This site on a 4-oxalocrotonate tautomerase domain-containing protein from a Clostridiaceae bacterium posed a problem of mixed chemistry. Its helices and loops placed small hydrophobic patches and exposed backbone beside acidic, basic and amide side chains, so a binder had to cover the greasy parts while leaving the polar groups with partners. The binder here was a nanobody of 113 residues.

Target sequence: MPVITIKSKDSERKPELQKFAEEISIKTGIAVSRIQVIAEYYSAEDFFTNNVHAIISISISEKNDKNTIQELMQACASIAAKHFSVEENQIAVTAYPVGTGYLFVNNHFI

Starting nanobody: DVQLQASGGGSVQAGGSLRLSCVASQNLNSFFSLGWYRQVPGSQRERVALILLGRTYYAGSVEGRFTISRDNAKNSIYLQMNNLKPEDSAVYYCRALDEFGYWGQGTQVTVSS

In silico complex, binder last:
């Protein structure tokens, strides 16, 4: 269950989160029902970057192989760039692998 | 553990056809998506075909030439490759996803001009 957090300045151009998740699903093969997307918007004084429009954090189980995680990171960058109408190199993505047993979903540790 | 066994690769002349097969160790309905990827040395894996919740998707470079299918009774995923081109030469990997992604070991396809 990937959790994708999109961090940007609060502006008029915002991603459509359900559509974002559906596009990620098609790109990666991860079922849309397993994708969580959160947007965090900051005032200009609380968001400083150097030539980066948005910062994306991905929480994802370490049981996913590196190719799967990197495919998701690349999909996030390209799809977010499209939603914000910016270049892909203006999206920074960090993945945080979650250790086995440290995800609690549907009343189970995974 | 999920195991995927890919086969059916080989050498063929341009314009020819090949059919790749992938046998899964468990029922295909347990997966959310099934797919085929390909890779040439020095490049990242490219998605070629995908079945996602009953819908199929293809890379633009293979659309109209390749067809993904499945046989649930045989726990098998197929890639029918028609009108093959030299640029289709790669190692082909089958993939299945449930909560996690699983890969086959790959099968070599070589298309000569």
């Amino acid at each position: 269950m990937p959790v994708i957090t999109i961090k940007s300045k609060d502006s008029e151009r915002k991603p459509e989160l359900q559509k974002f998740a559906e596009e990620i699903s098609i790109k990666t093969g991860i079922a849309v029902s397993r994708i969580q997307v959160i947007a965090e918007y900051y005032s200009a004084e609380d968001f400083f970057t150097n030539n980066v429009h948005a910062i994306i954090s991905i929480s994802i189980s370490e049981k996913n192989d590196k190719n799967t995680i990197q495919e998701l990171m690349q999909a996030c960058a390209s799809i977010a760039a499209k939603h914000f109408s910016v270049e892909e190199n203006q999206i920074a993505v960090t993945a945080y692998p979650v250790g086995t047993g440290y995800l609690f979903v549907n009343n189970h540790f995974i | 553990d999920v195991q995927l066994q890919a086969s059916g690769g080989g050498s063929v002349q341009a314009g020819g056809s090949l059919r790749l097969s992938c046998v899964a160790s468990q029922n295909l309905n347990s997966f959310f998506s099934l797919g085929w990827y390909r890779q040439v040395p020095g490049s990242q894996r490219e998605r070629v075909a995908l079945i996602l919740l009953g819908r199929t998707y293809y890379a633009g470079s293979v659309e109209g030439r390749f067809t993904i299918s499945r046989d649930n009774a045989k726990n098998s995923i197929y890639l029918q490759m028609n009108n093959l081109k030299p640029e289709d030469s790669a190692v082909y990997y089958c993939r299945a996803l449930d909560e996690f992604g699983y890969w086959g070991q790959g099968t070599q396809v070589t298309v000569s001009s």

Residues are numbered sequentially along each chain, without an antibody numbering scheme. All structures and binding outcomes were computational predictions, and none was measured. Each candidate was made from, and compared with, the best design up to that point, called the reference.

## Candidate 1: F32S/Y57E

With F32S in CDR1 and Y57E in CDR2, predicted affinity fell. In the reference, F32 lay against the target's A31 and R34, and Y57 covered its I26. The mutations replaced both rings with polar groups, and no reliable bound structure emerged. Lost hydrophobic cover was a plausible cause, but this pair could not show which mutation mattered.

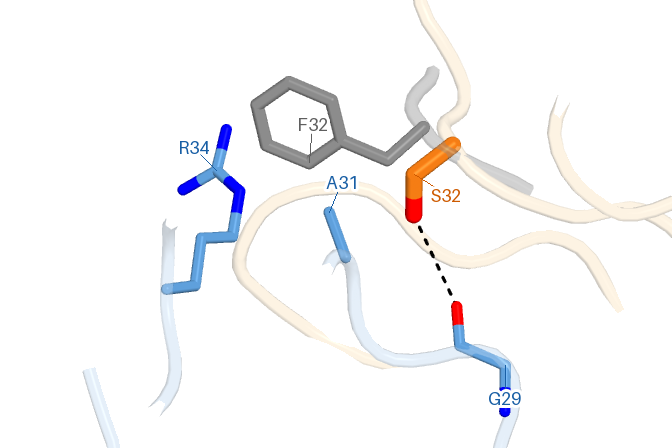
F32S near the target's G29, A31 and R34, with the old side chain gray, the new one orange and target residues blue. The close-ups each come from a single predicted structure, whose polar contacts are dashed; the discussion ignores those that don't recur across predictions.

## Candidate 2: L52S

L52S, in CDR2, was expected to be a weaker binder. The leucine had only grazed the target's S25, I26, G29 and A31, yet with serine the complex could not be placed with confidence. Such light contacts explained little, though leucine may have sheltered this patch or supported its own loop.

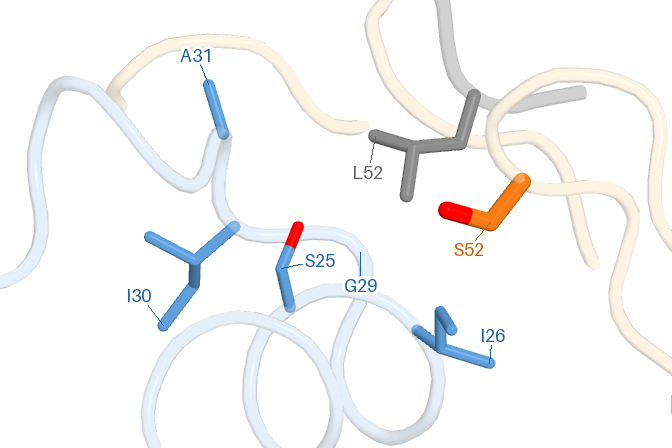
L52S beside target residues S25, I26, G29, I30 and A31.

## Candidate 3: G101A

G101A, in CDR3, came out far ahead in the prediction and became the reference. Like glycine, alanine only brushed the target's N64, D65 and T68. The changes lay elsewhere: binder residues R45, L97 and W103 settled against the target's N67, G29 and D65, respectively, while the binder's R95 lost its hydrogen bond to target T68. Alanine allows fewer backbone conformations than glycine, so it may have steadied CDR3 in a shape that seated its neighbors better.

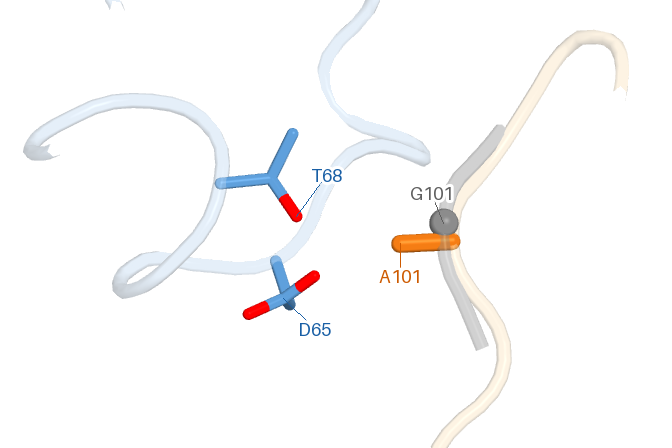
G101A with the target's D65 and T68.

## Candidate 4: L53D/L97I

Predicted affinity rose with L53D/L97I, and both mutations were carried forward. Position 53, in CDR2, had no lasting contact with the target before or after. In CDR3, I97 kept leucine's contact with target G29 but gave up that with I30. Nearby, the binder's F100 reached target S61, and its A101 met target T68 and formed a backbone hydrogen bond to target N64. CDR3 appeared better seated, but neither mutation could be credited alone.

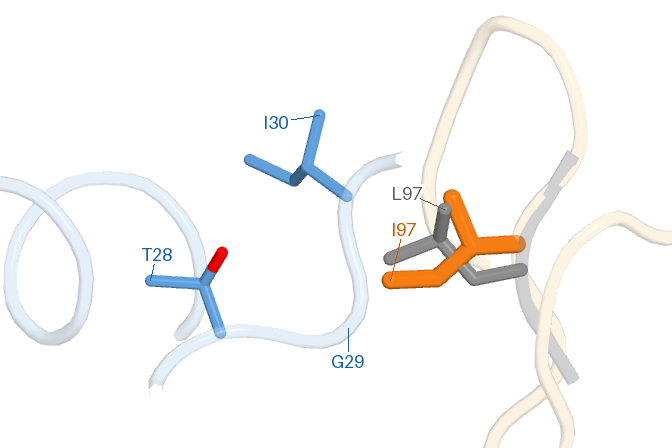
L97I next to the target's T28, G29 and I30.

## Candidate 5: L50G/L52H

The CDR2 pair L50G/L52H fell far behind in the prediction. L50 had rested on the target's G29, and in this reference L52 leaned on its I26. The candidate gave no dependable binding geometry. Removing one side chain and making the other more polar probably disrupted the cover over this helix end, although the two effects could not be separated.

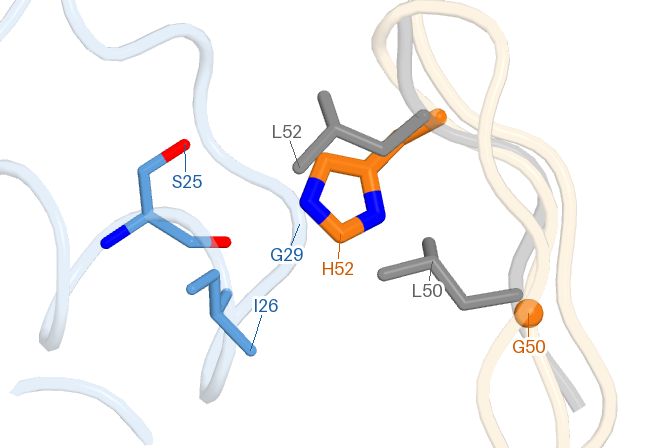
L50G and L52H facing target residues S25, I26 and G29.

## Candidate 6: L52F

L52F was expected to be a much weaker binder. Phenylalanine extended the contact from target I26 to G29 and A31, and the binder's Q44 gained a hydrogen bond to target Q70. In CDR3, however, E99 lost its hydrogen bond to the backbone of target M1, and F100 left target S61. The larger ring may have shifted the whole nanobody, improving local contact at the expense of the distant fit.

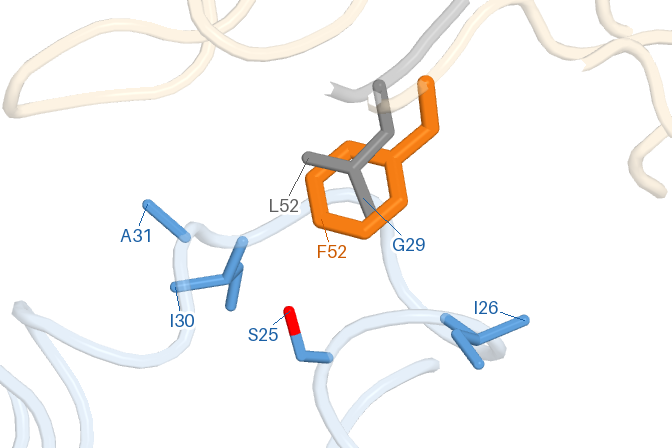
L52F against the target's S25, I26, G29, I30 and A31.

## Candidate 7: F32S

F32S on its own left predicted affinity about level, and the reference stayed. Serine gave up the ring's contacts with target A31 and R34 and merely skimmed G29 and A31, while the backbone of the binder's D98 gained a hydrogen bond to target R34. The ring thus seemed dispensable. This pointed toward Y57E as the costly part of candidate 1, though the background had since changed.

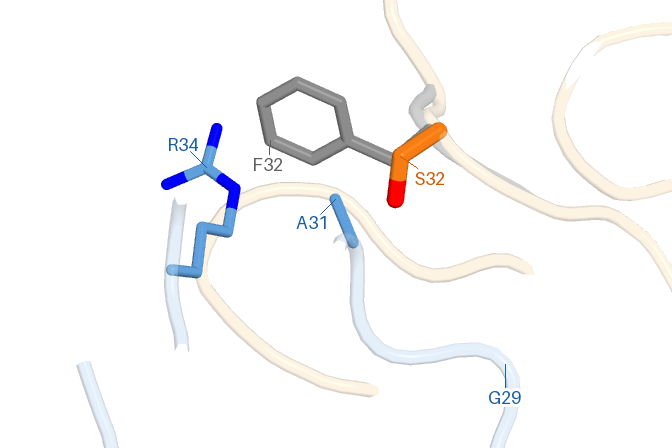
F32S alongside target residues G29, A31 and R34.

## Candidate 8: F32D

F32D came out ahead in the prediction and became the reference. Aspartate kept the contact with target A31 and, where phenylalanine had simply lain against target R34, formed a salt bridge with it. The backbone bond from the binder's D98 to that arginine appeared again. Because serine had gained the same bond without a net benefit, the charge pairing was the likelier source of the improvement.

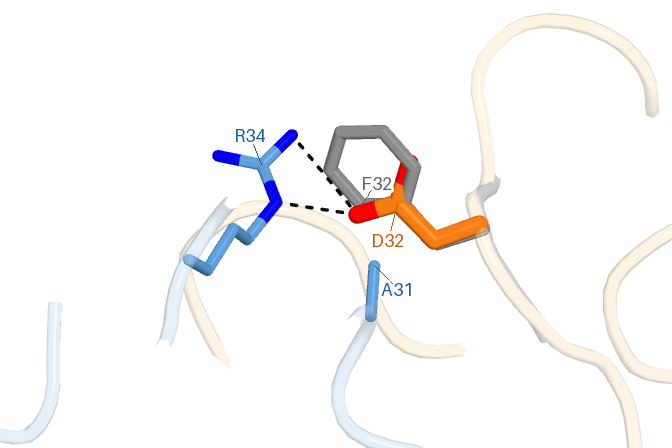
F32D with the target's A31 and R34.

## Candidate 9: I97N

Predicted affinity dropped with I97N. Isoleucine had sat against the target's G29, whereas asparagine made only glancing contact with T28, G29 and I30, and the binder's W103 no longer lay against target D65. Glycine offers a flat patch with no side chain, which a nonpolar group can cover. The amide, similar in size but harder to strip of water, probably suited it less well.

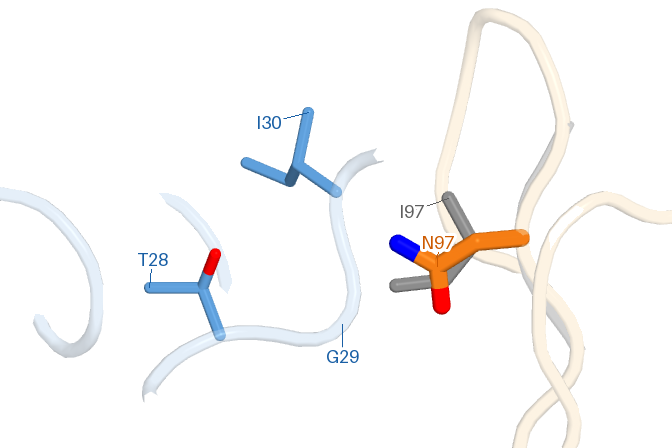
I97N near target residues T28, G29 and I30.

## Candidate 10: L50I

L50I was expected to be a weaker binder. Leucine's firm contact with target G29 gave way to slight contacts with I26 and G29. The two side chains are isomers, but isoleucine branches closer to the backbone, so the result suggested that shape mattered here as well as hydrophobicity.

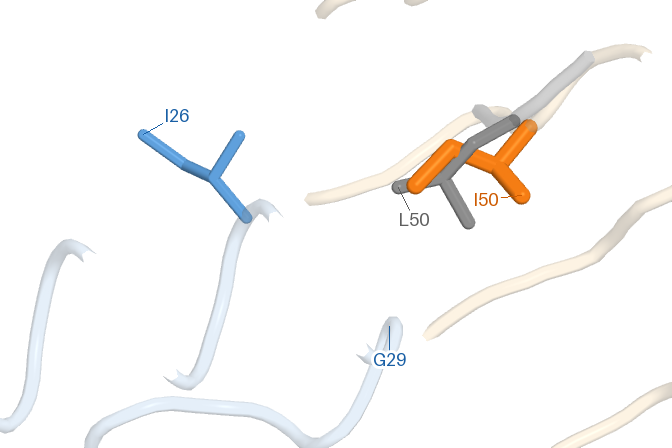
L50I beside the target's I26 and G29.

## Candidate 11: F100T

F100T, in CDR3, came out behind in the prediction. The ring had spanned the target's S61 and K63, while threonine touched K63 and N64 instead. The binder's neighboring E99 also lost its hydrogen bond to the backbone of target M1 and its contact with target I110. A broad ring may have been needed to reach S61 and hold this stretch of the loop in place.

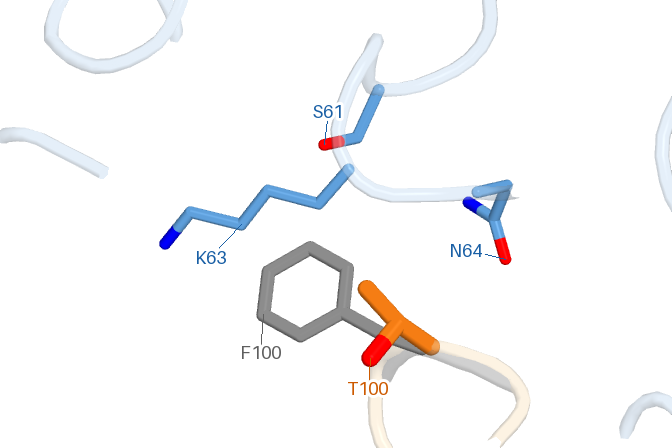
F100T among target residues S61, K63 and N64.

## Candidate 12: L50R

With L50R, predicted affinity fell. Arginine retained the contact with target G29, added T28, and hydrogen-bonded to the backbone of target I26, K27 and T28. The binder's R95 also regained its bond to target T68. However, the binder's R47 lost its own bonds to the backbone of target I26 and K27. The new arginine seemed largely to displace an existing donor, while bringing extra positive charge into a crowded spot.

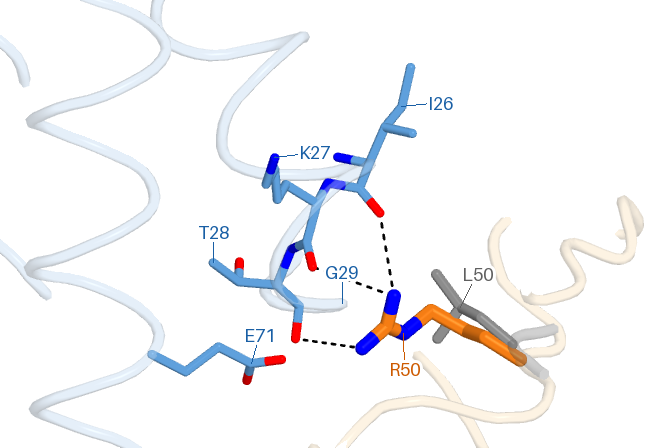
L50R with the target's I26, K27, T28, G29 and E71.

## Candidate 13: F100Y

F100Y made essentially no difference to predicted affinity, and phenylalanine was kept. Tyrosine lay against the same target residues, S61 and K63, and its hydroxyl added no hydrogen bond to the target. Together with the threonine result, this suggested that the aromatic ring was the useful feature.

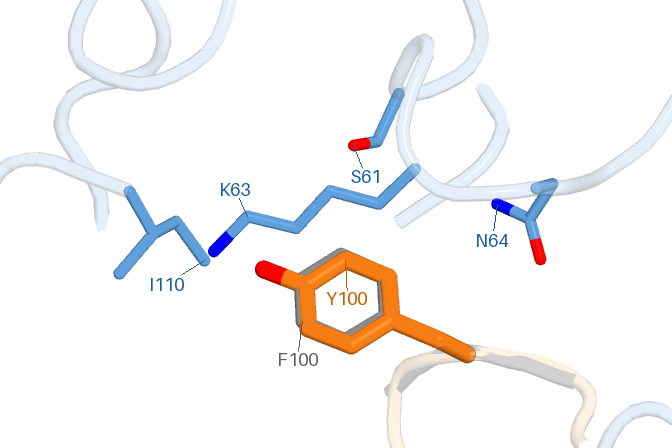
F100Y near the target's S61, K63, N64 and I110.

## Candidate 14: L52E/F100D

L52E/F100D was expected to be a far weaker binder. In this reference, L52 lightly touched the target's S25, I26 and G29, and F100 covered its S61 and K63. With both replaced by acids, no trustworthy complex was obtained, so there was no evidence that D100 paired with the target's lysine. Both positions had already fared poorly with small polar residues, and either mutation could have contributed.

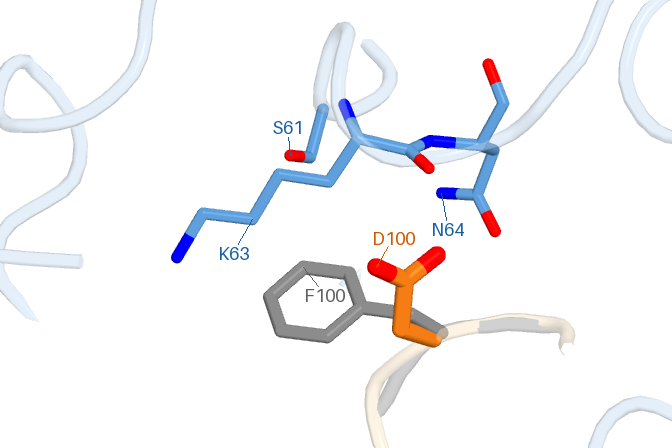
F100D laid onto the earlier design's pose, with target residues S61, K63 and N64.

## Candidate 15: A101Q

Predicted affinity fell sharply with A101Q. Glutamine contacted target D65 and T68 and hydrogen-bonded to T68, as did the binder's R95, but alanine's backbone bond to target N64 was gone. The framework suffered too: Y37 and R45 no longer lay against the target's E71 and N67, and Q44 lost its bond to target Q74. The longer side chain probably pushed the framework away from this helix, at a position with room for a methyl group but perhaps little more.

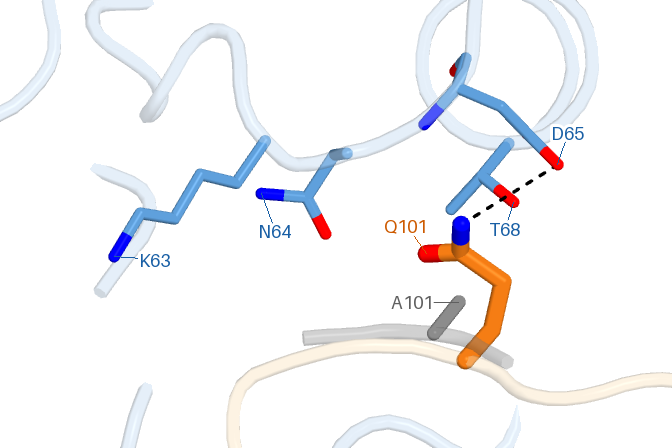
A101Q beside the target's K63, N64, D65 and T68.

## Candidate 16: D32Y

D32Y came out far behind in the prediction. Tyrosine lay against target I30, A31 and R34 but could not replace the salt bridge. The binder's S33 no longer rested on target G29, and its R47 and Q44 lost hydrogen bonds to the target's K27 backbone and Q74. Looser compensation came from Q44 touching that glutamine and the binder's W103 touching target N67. Lost charge pairing, with a shift caused by the bulkier residue, was a plausible explanation.

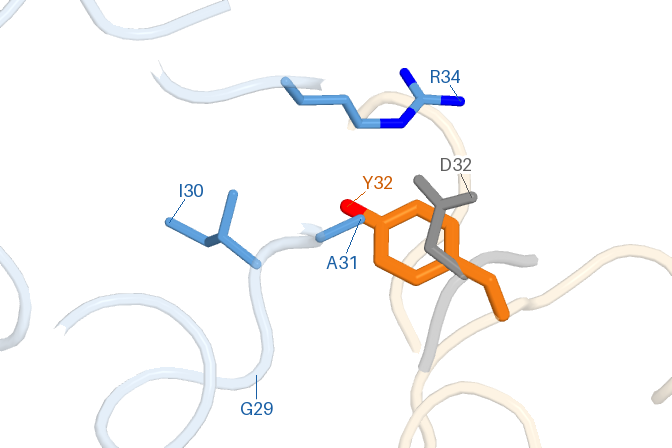
D32Y against target residues G29, I30, A31 and R34.

## The final design

The best design was candidate 8, which carried F32D/L53D/L97I/G101A. It had a confidently modelled interface and was expected to be a far stronger binder than the starting nanobody.

Final nanobody: DVQLQASGGGSVQAGGSLRLSCVASQNLNSFDSLGWYRQVPGSQRERVALILDGRTYYAGSVEGRFTISRDNAKNSIYLQMNNLKPEDSAVYYCRAIDEFAYWGQGTQVTVSS

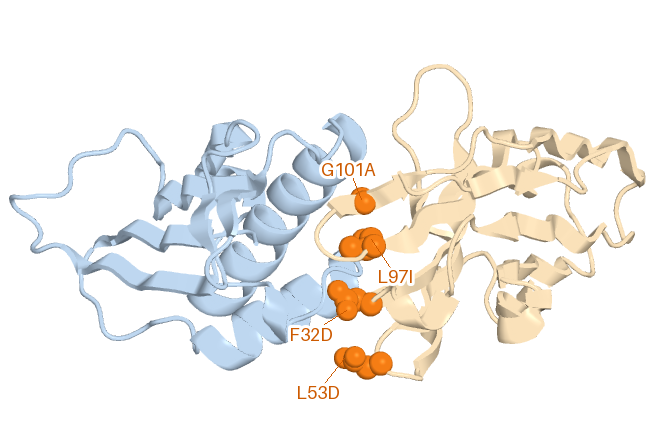
The whole final complex, with the target pale blue, the binder pale orange and side chains that differ from the start shown as orange spheres.

Around the target's I26 and G29, the predictions favored closely fitted hydrophobic cover: leucine at binder positions 50 and 52, an aliphatic residue at 97 and, less certainly, tyrosine at 57. They favored aspartate at binder position 32, joining E99 in pairing with target R34. In CDR3, they preferred phenylalanine or tyrosine at 100, over target S61 and K63, and alanine at 101, beside target N64 and T68. The value of the binder's D53 remained unresolved.

A largely polar network, never mutated directly, completed the modelled interface. The binder's S33, R47 and R95 bonded to target backbone from I26 to G29, its Y37 and R95 engaged target E71, and its Q44, R45 and W103 met target Q74, N67 and D65. The predictions argued against polar replacements over the hydrophobic patches, a ring in place of the binder's D32, and extra bulk at binder positions 52 and 101. Above all, they favored preserving this network, since new local contacts repeatedly failed to make up for those lost elsewhere.